The target is GroES (HSP10), a co-chaperonin, here from an uncultured Caudovirales phage.

Target sequence: MSEVTPIRKQILVAQIARQTVSSGGIIIEGARSVANNETARVLAIGSEVTDVQVGDEVLLDWAKGSPVTIDGQQRIIIKEEFIIAVIDRD

The binder is an antibody Fv, numbered sequentially along each chain.

Starting design: VH: EVQLQESGPSLVKPSQTLSLTCSVTGDSITSNFWNWIRKFPGNKLEYMGYINHNGITRYNPSLESRISITRDTSKNQYYLQLNSVTTEDTATYFCARWKNFPELDYWGQGTTLTVSS VL: QAVVTQESALTTSPGETVTLTCRSSTGAITDDTLINWVQEKPDHLFTGLIGGIFTRLPGVPARFSGSLIGDKAALTITGAQTEDEAIYFCALLLSRHMVFGGGTKLTVL

Predicted complex (target, then binder):
């Protein structure tokens, strides 16, 4: 099991996959239309991060993220400054 | 090996403040997330809240008006205060580590606290 | 007001495969849901089994695995042993705090 702890103001996130599939396995319209509205889950935070916490759902500037593979899963490391907003769905 | 140990009084009167200490060895409380969890009679667990490596806290909304979690990094301890207790706060209280990748891996032995006149 | 629901009790035998489930009242559990499975043995001995998304914690026997089954999280014990008799709790990180299920008492006879 690999542990990756972001340093300083880096944040490790997982892209939240949103796929709408009918009972017949057909991809429902709109799956690609949400690409600009894709969100991420904060998995780990660097020691200097203050504006988000582990477990938050966030909007971020994907162009500023660095892809990494951790235990066969693609993740993104991104600086705190490129997190746009925390989403509260309660 | 990481070890957590709860300490504090075993009996508190209604309307008083309960105060518990978690002493941590094998890790620094300036890393990871440090949690309080309680187990009621009848085996129900309730998550109470955490204090993280930066001293930032988050609380269970149901307790937010009464709870405070603090720390002393020089002693490697963190603390629970719960104000205005009632008999419904009678429980076994646990401290637990939540790694920065959220994994509740190490737990204390628990300390039972009774709220009674 | 999230409620996390688990089976109250299950019985299995040594060598059998048993699956415990965990359901959220707020919606389907997905592969980006932060979940913990913990084991409680007598004298309040809590041990973490699964954390993060579905990651087995260090030192946890390989017979324990986490997964999704439909809209539920699942803990599977492949080849249960008598020492696996315990109460198993799932916990989900929902709405910025963790919510525990009611626990499943597993009996191994």
């Amino acid at each position: 099991m690999s542990e990756v702890t972001p340093i300083r103001k880096q944040i490790l996130v997982a892209q939240i996959a949103r796929q709408t599939v009918s009972s017949g396995g057909i991809i429902i319209e709109g799956a690609r239309s949400v690409a600009n509205n894709e969100t991420a889950r904060v998995l780990a935070i660097g020691s200097e991060v203050t504006d988000v916490q582990v477990g938050d759902e966030v909007l971020l500037d994907w162009a500023k993220g660095s892809p990494v593979t951790i235990d066969g899963q693609q993740r993104i490391i991104i600086k705190e400054e490129f997190i746009i907003a925390v989403i509260d769905r309660d | 090996e990481v070890q957590l140990q709860e300490s504090g009084p075993s009996l508190v009167k209604p309307s008083q403040t309960l105060s518990l200490t978690c002493s941590v060895t094998g890790d620094s409380i300036t890393s990871n997330f440090w949690n309080w969890i309680r187990k009621f009679p009848g085996n129900k667990l309730e998550y109470m809240g955490y204090i993280n490596h930066n001293g930032i806290t988050r609380y269970n909304p149901s307790l937010e008006s009464r709870i405070s979690i603090t720390r002393d990094t020089s002693k490697n301890q963190y603390y629970l205060q719960l104000n205005s207790v009632t008999t419904e706060d009678t429980a076994t209280y646990f401290c637990a580590r939540w790694k920065n990748f959220p994994e509740l891996d190490y737990w204390g032995q628990g300390t039972t606290l009774t709220v009674s006149s | 007001q999230a409620v996390v629901t688990q089976e109250s009790a299950l019985t299995t035998s040594p060598g059998e495969t048993v699956t415990l489930t965990c359901r959220s009242s707020t919606g389907a559990i997905t592969d980006d849901t932060l979940i913990n499975w913990v084991q409680e043995k007598p004298d309040h001995l809590f041990t973490g089994l699964i954390g993060g998304i579905f990651t087995r914690l260090p030192g946890v026997p390989a017979r324990f695995s986490g997964s999704l089954i439909g809209d539920k999280a699942a803990l599977t014990i492949t080849g249960a042993q008598t020492e696996d008799e315990a109460i198993y709790f799932c916990a989900l990180l929902l709405s910025r705090h963790m919510v525990f299920g009611g626990g499943t008492k597993l009996t191994v006879l």

The site spans several strands and loops of the target. It includes a nonpolar patch (L43, A44, I45 and V54), polar groups at S47 and Q53, and the acidic residues E3, D56 and D90. At the start, the heavy chain covers much of the middle, while the light chain extends to target M1, I16 and D90. All structures and binding effects described here are computed, not measured. Each trial modifies the current lead and is compared with it.

Trial 1 combines heavy-chain N54F+P102S with light-chain D32E, and predicted binding is reduced. Originally, N54 in CDR-H2 hydrogen-bonds to the target backbone at S47 and V49, P102 in CDR-H3 rests on target V54, and D32 in CDR-L1 touches target I16. Phenylalanine cannot make those hydrogen bonds, but the variant has no reliable modelled pose, and no single substitution can be blamed.

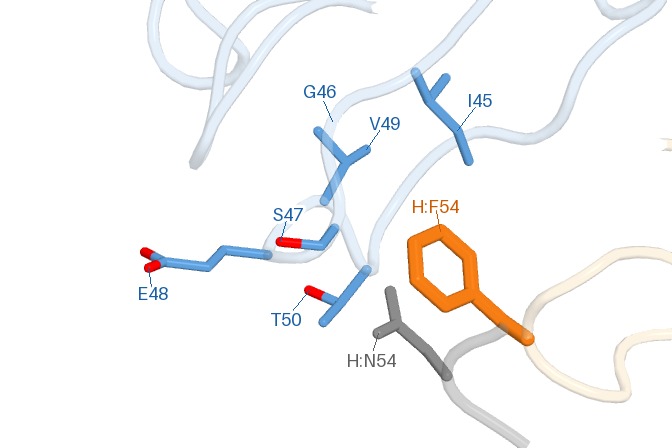
Heavy-chain N54F beside target S47, V49 and T50, with the old side chain gray, the new one orange and target residues blue. Here and below, any dashes link polar atoms that lie close in one sampled model; a bond that most other predictions lack is treated as absent in the text.

Trial 2 makes light-chain L93F alone, which reduces predicted binding. The CDR-L3 leucine fits against target V54 and G55, whereas with phenylalanine the complex cannot be placed confidently. Both residues are hydrophobic, so the likely problem is the size and shape of the ring.

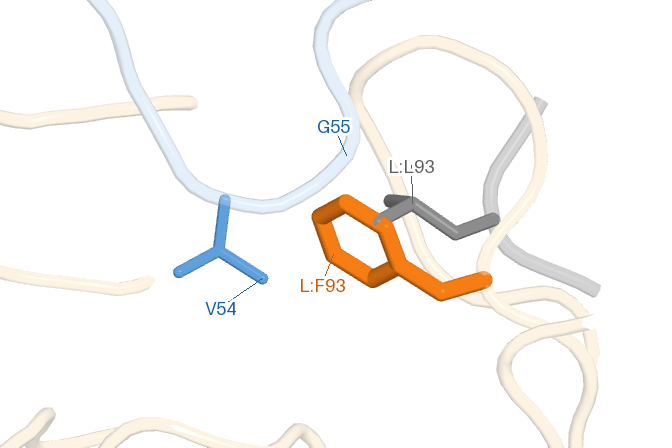
Light-chain L93F with target V54 and G55.

In trial 3, heavy-chain F101Y+E103K and light-chain D32Y improve predicted binding. In CDR-H3, E103 sat near target E3, a like charge, and K103 forms a salt bridge with it, while heavy-chain K99 loses its own. Y101 extends the old contact with target L43 to L12 and A44. Light-chain Y32 keeps target I16, adds A14 and hydrogen-bonds to the A17 backbone. Nearby, the light-chain D31 backbone gains a hydrogen bond to target R75, although heavy-chain F33 loosens from target V54. Each substitution plausibly helps, and all three enter the current lead.

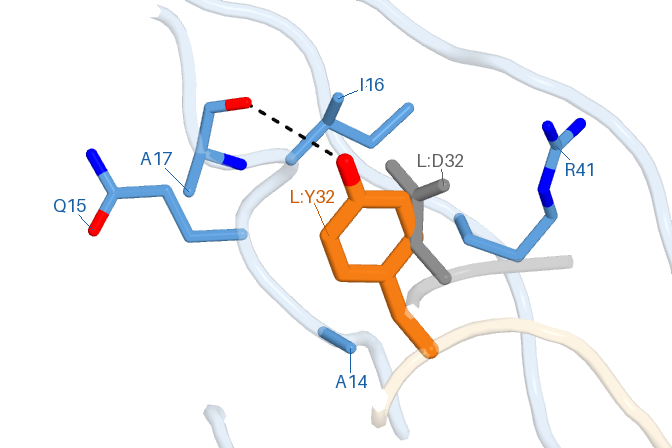
Light-chain D32Y with target A14, I16 and A17.

Predicted binding is reduced in trial 4 by light-chain S95T. The CDR-L3 serine only grazes target G55 and D90, and threonine makes no lasting contact. Heavy-chain W98 gains target V54, but heavy-chain N100 and Y101 both lose target A44. The added methyl group may therefore shift the fit elsewhere.

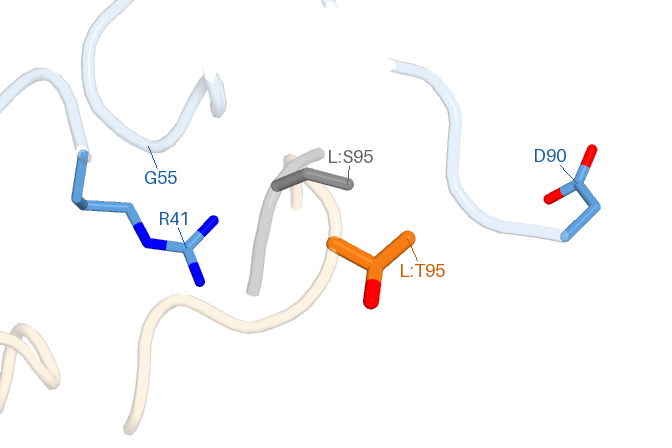
Light-chain S95T with target R41, G55 and D90.

Trial 5 joins heavy-chain F33W+K103A to light-chain L93P, and predicted binding is greatly reduced. No dependable pose emerges. Alanine cannot keep the salt bridge to target E3, proline replaces the leucine against target V54 and G55, and tryptophan enlarges a CDR-H1 ring that skimmed target I45, Q53 and V54. Any of these could contribute.

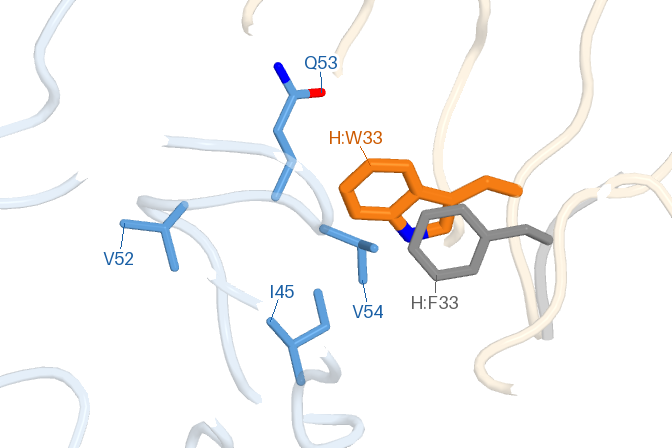
Heavy-chain F33W with target I45, Q53 and V54.

Heavy-chain H53F, in trial 6, leaves predicted binding essentially unchanged. Both rings lie against target I45 and S47, but only histidine hydrogen-bonds to the S47 backbone, so that bond appears dispensable. Heavy-chain F33 also regains target V54. The current lead keeps histidine.

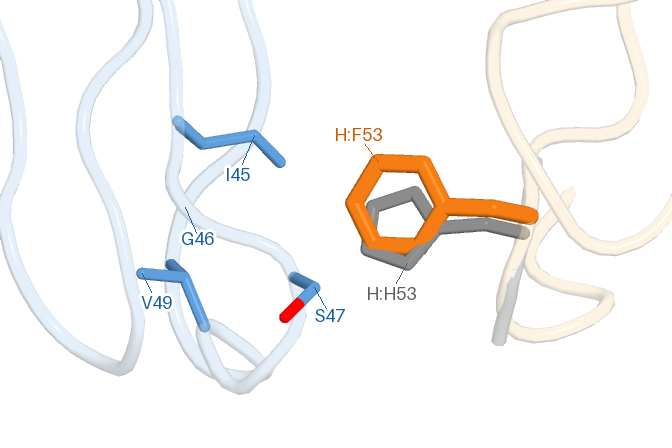
Heavy-chain H53F with target I45, G46 and S47.

With light-chain Y32H+L34F+R96S in trial 7, predicted binding is sharply reduced. In the current lead, Y32 engages target A14, I16 and A17, L34 meets target L43, and R96 brushes target D88. The variant shortens the first side chain, enlarges the second and removes the charge from the third. Its pose is too uncertain to show which matters.

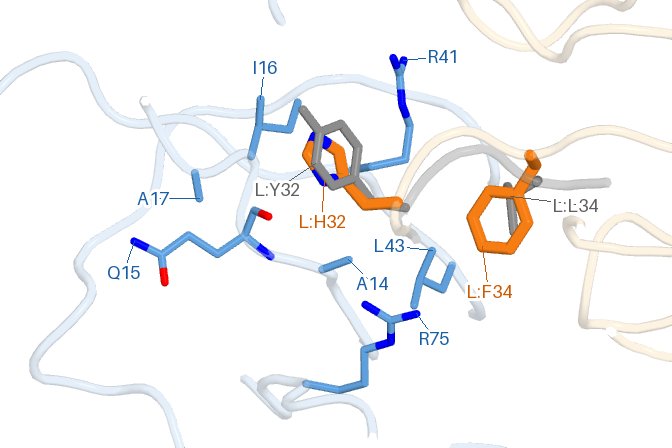
Light-chain Y32H+L34F with target A14, I16, A17 and L43.

Trial 8 tests heavy-chain H53Q, and predicted binding is about the same. Glutamine makes only glancing contact with target I45, G46 and S47. Heavy-chain F33 gains target V54 as heavy-chain N100 loses target A44. Since phenylalanine is also tolerated, this position seems to contribute little that is specific.

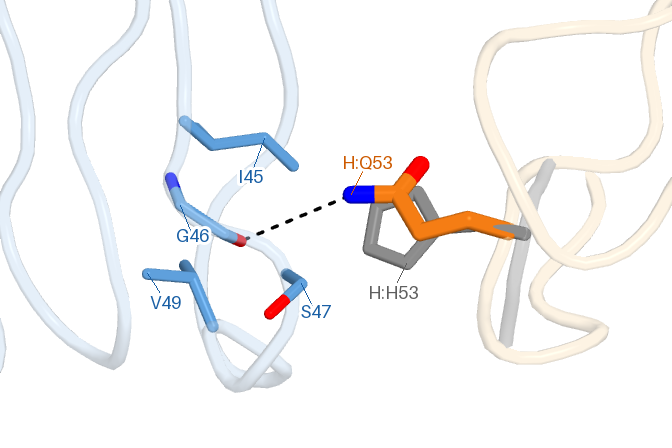
Heavy-chain H53Q with target I45, G46 and S47.

Light-chain Y32W reduces predicted binding in trial 9. Tryptophan still meets target I16 but gives up A14 and the hydrogen bond to the A17 backbone. Other contacts shift too: heavy-chain N54 loses its bond to target S47, and light-chain L93 leaves target V54. A larger ring apparently cannot stand in for tyrosine's shape and hydroxyl.

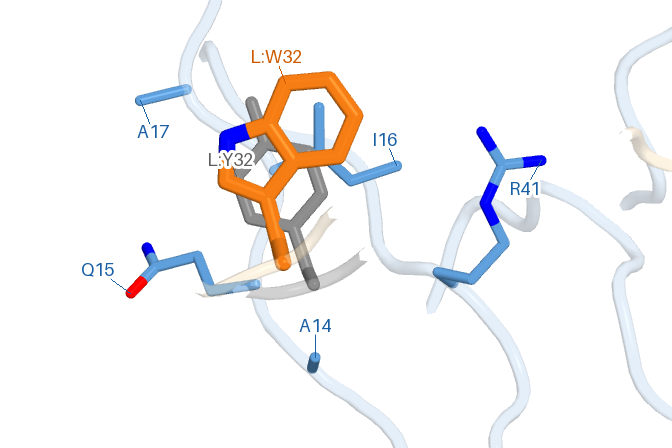
Light-chain Y32W with target A14, I16 and A17.

In trial 10, light-chain T30A+L94G+S95T leaves predicted binding roughly unchanged. Position 30 has no steady target contact before or after. G94 now grazes target G55, and T95 lightly touches target R41, G55, D56, E57 and D90. Because S95T alone reduced predicted binding, the neighbouring glycine may help accommodate it, although T30A prevents a clean attribution. None is carried forward.

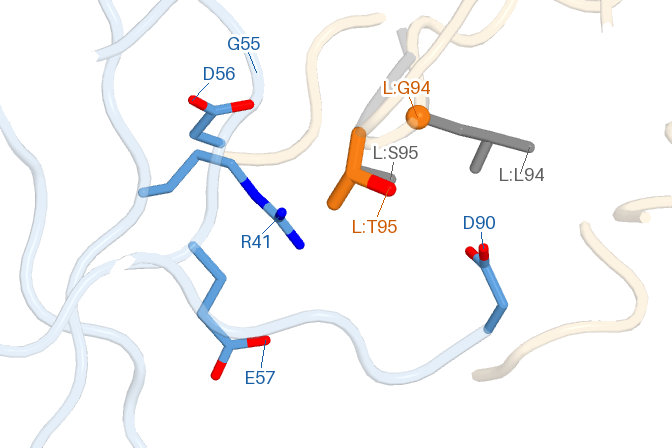
Light-chain L94G+S95T with target R41, G55, D56, E57 and D90.

Trial 11 makes light-chain Y32F, and predicted binding is reduced. Like tryptophan, phenylalanine retains target I16 while losing A14 and the A17 hydrogen bond. Only the hydroxyl has been removed, which strongly suggests that it anchors the ring by bonding to exposed target backbone.

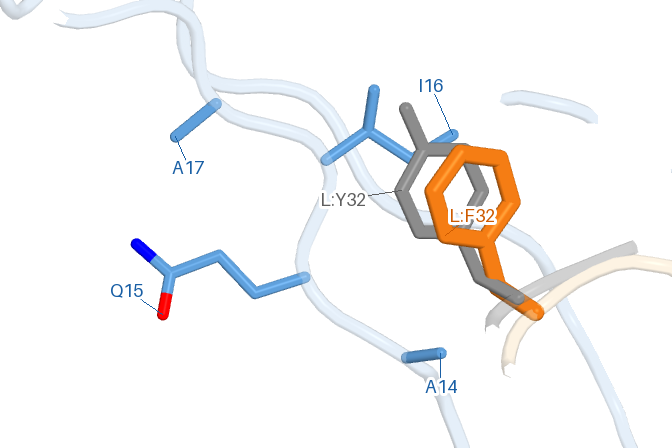
Light-chain Y32F with target A14, I16 and A17.

Trial 12 pairs heavy-chain Y50F+N54G with light-chain I53L, and predicted binding is little changed. F50 lies against target Q53 instead of hydrogen-bonding to it, G54 loses the bonds to the target S47 and V49 backbone, and light-chain L53 loses a faint contact with target R75. Heavy-chain H53 gains a bond to the target G46 backbone, perhaps compensating in part. The lost CDR-H2 bonds seem inessential, and the current lead stays.

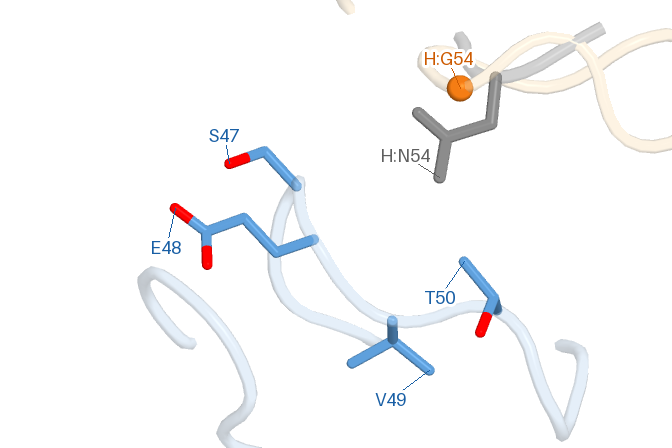
Heavy-chain N54G with target S47, V49 and T50.

Heavy-chain F33W with light-chain L34N+L93I greatly reduces predicted binding in trial 13. The complex cannot be modelled with confidence. Asparagine puts a polar group where leucine met target L43, and isoleucine changes the branching next to target V54 and G55. F33W also appeared in trial 5, which makes it a suspect, but both trials altered light-chain L93 as well.

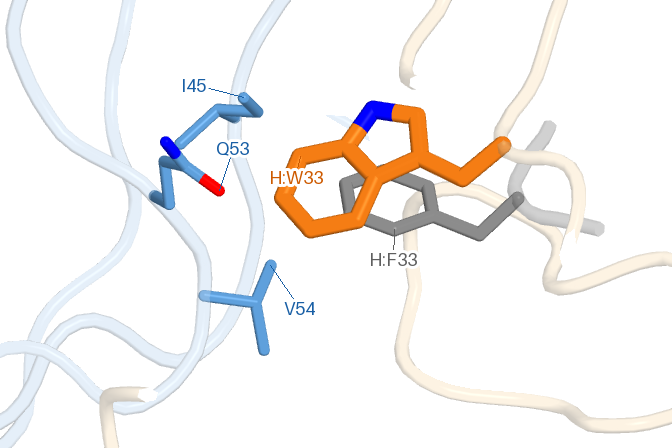
Heavy-chain F33W with target I45, Q53 and V54.

In trial 14, heavy-chain F33R and light-chain D31Q+Y32E reduce predicted binding. Charged side chains replace two aromatic rings beside largely nonpolar target residues, I45 and V54 for one and A14 and I16 for the other. The aspartate near target Q73 and R75 is also lost. These are plausible costs, but no trustworthy pose is available to separate them.

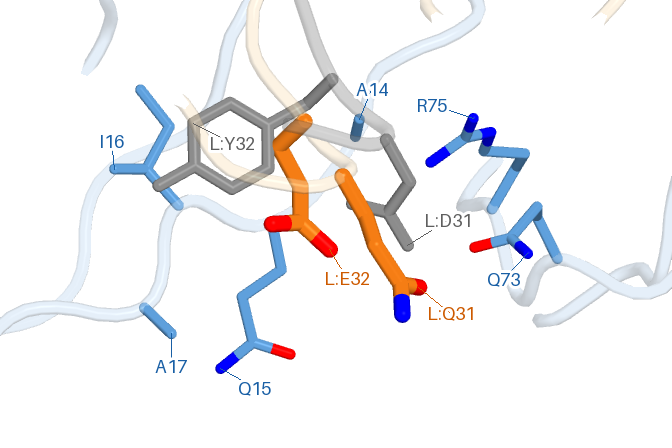
Light-chain D31Q+Y32E with target A14, I16, A17, Q73 and R75.

Trial 15 makes light-chain D31S alone, and predicted binding is reduced. The hydrogen bond to target R75 survives, since it uses the binder's backbone, but contact with target Q73 disappears. Heavy-chain Y101 also loses target A44, despite gains elsewhere in that chain. Aspartate's greater reach, and perhaps its charge near R75, seem useful.

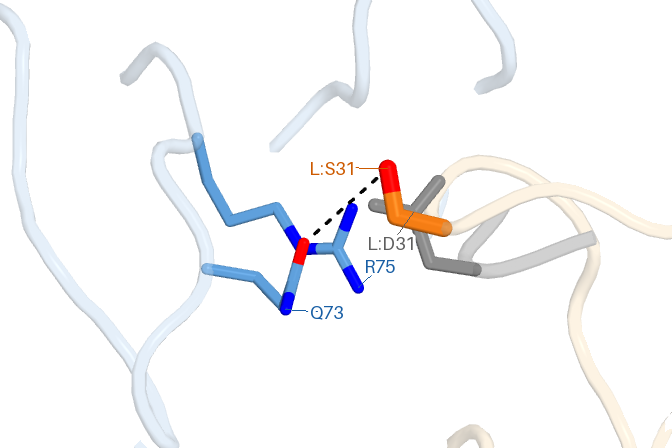
Light-chain D31S with target Q73 and R75.

Predicted binding is reduced by heavy-chain N54S+I56L+R58K in trial 16. S54 loses the bonds to the target S47 and V49 backbone and just reaches T50, while L56 moves from target T50 to Q53. K58 keeps target Q53 and adds a salt bridge to D56, but heavy-chain N100 loses target A44. Trial 12 tolerated losing the N54 bonds, so their loss alone is an unconvincing explanation. A new salt bridge does not guarantee a net gain.

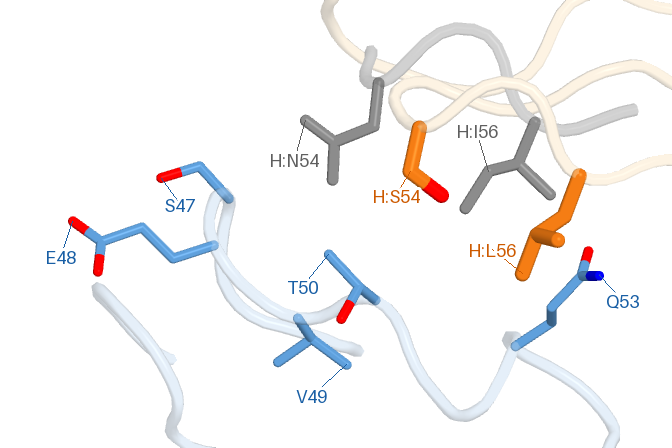
Heavy-chain N54S+I56L with target S47, V49, T50 and Q53.

Trial 17 makes heavy-chain P102G, and predicted binding is greatly improved. Glycine has less contact with target V54 than proline did, but neighbouring Y101 gains a backbone-to-backbone hydrogen bond with target L43. Heavy-chain F33 settles against target V54, and light-chain D31 hydrogen-bonds to target Q73, while heavy-chain Y50 loses its bond to target Q53. Glycine probably lets CDR-H3 adopt a shape that meets the target strand. Serine here in trial 1 came with other changes, so it offers no clean comparison. This variant becomes the current lead.

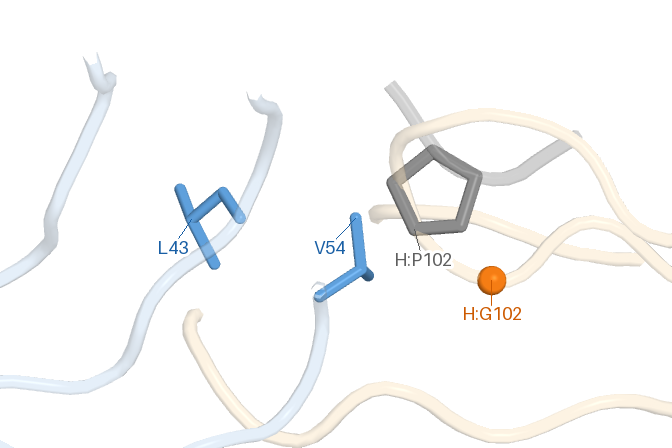
Heavy-chain P102G with target L43 and V54.

In trial 18, heavy-chain F33Y with light-chain T33S+L57F improves predicted binding. Y33 keeps the ring against target Q53 and V54 and adds hydrogen bonds to Q53 and the V54 backbone. Neither light-chain position makes steady target contact before or after. The new hydroxyl is thus the likeliest cause, although it is not tested alone. All three substitutions are kept.

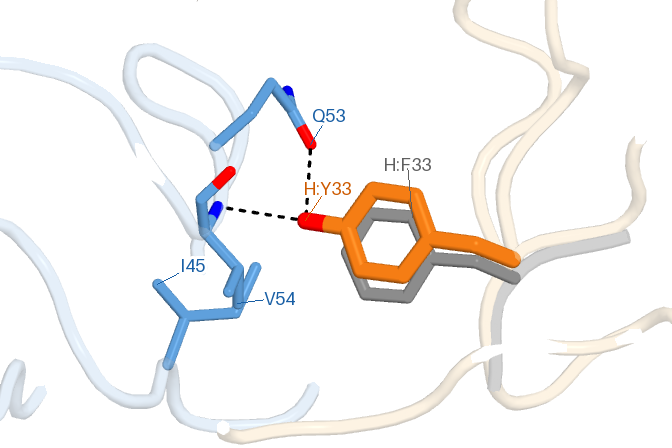
Heavy-chain F33Y with target I45, Q53 and V54.

The best design overall carries heavy-chain F33Y+F101Y+P102G+E103K and light-chain D32Y+T33S+L57F. Its interface is confidently modelled, and its predicted binding is greatly improved over the start.

Final design: VH: EVQLQESGPSLVKPSQTLSLTCSVTGDSITSNYWNWIRKFPGNKLEYMGYINHNGITRYNPSLESRISITRDTSKNQYYLQLNSVTTEDTATYFCARWKNYGKLDYWGQGTTLTVSS VL: QAVVTQESALTTSPGETVTLTCRSSTGAITDYSLINWVQEKPDHLFTGLIGGIFTRFPGVPARFSGSLIGDKAALTITGAQTEDEAIYFCALLLSRHMVFGGGTKLTVL

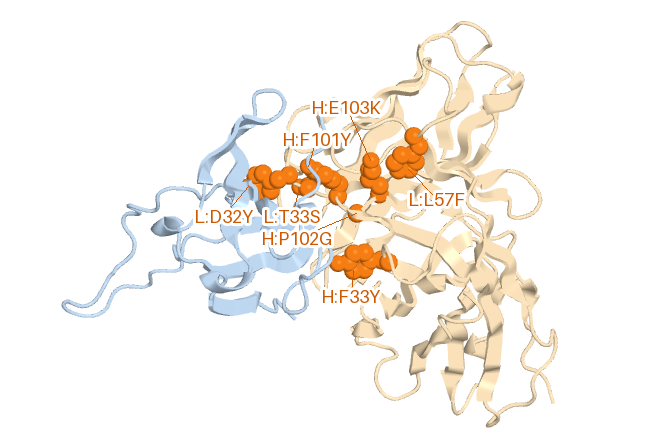
The whole final complex, with the target pale blue, the binder pale orange and side chains that differ from the start as orange spheres.

For this target, the predictions favor tyrosines that cover nonpolar surface while hydrogen-bonding to nearby backbone. Light-chain Y32, at target A14, I16 and A17, is the best-supported case. Heavy-chain Y33 follows the pattern at target Q53 and V54, as does heavy-chain Y101, which covers target L12, L43 and A44 and bonds to the V4 backbone. Glycine at heavy-chain 102 appears to let Y101 pair with the target strand, next to heavy-chain N100 at target A44 and I45.

Around this centre, the predictions favor leucine at light-chain 93 against target V54 and G55, together with complementary charges. In the final model, heavy-chain K103 pairs with target E3, heavy-chain R58 with target D56, light-chain R96 with target D88, and light-chain D31 with target R75. Heavy-chain 53 is comparatively permissive.

The predictions disfavor phenylalanine or tryptophan at light-chain 32, serine at light-chain 31, phenylalanine at light-chain 93 and threonine alone at light-chain 95. On weaker evidence from combined substitutions, they also argue against tryptophan or arginine at heavy-chain 33 and an acidic side chain facing target E3.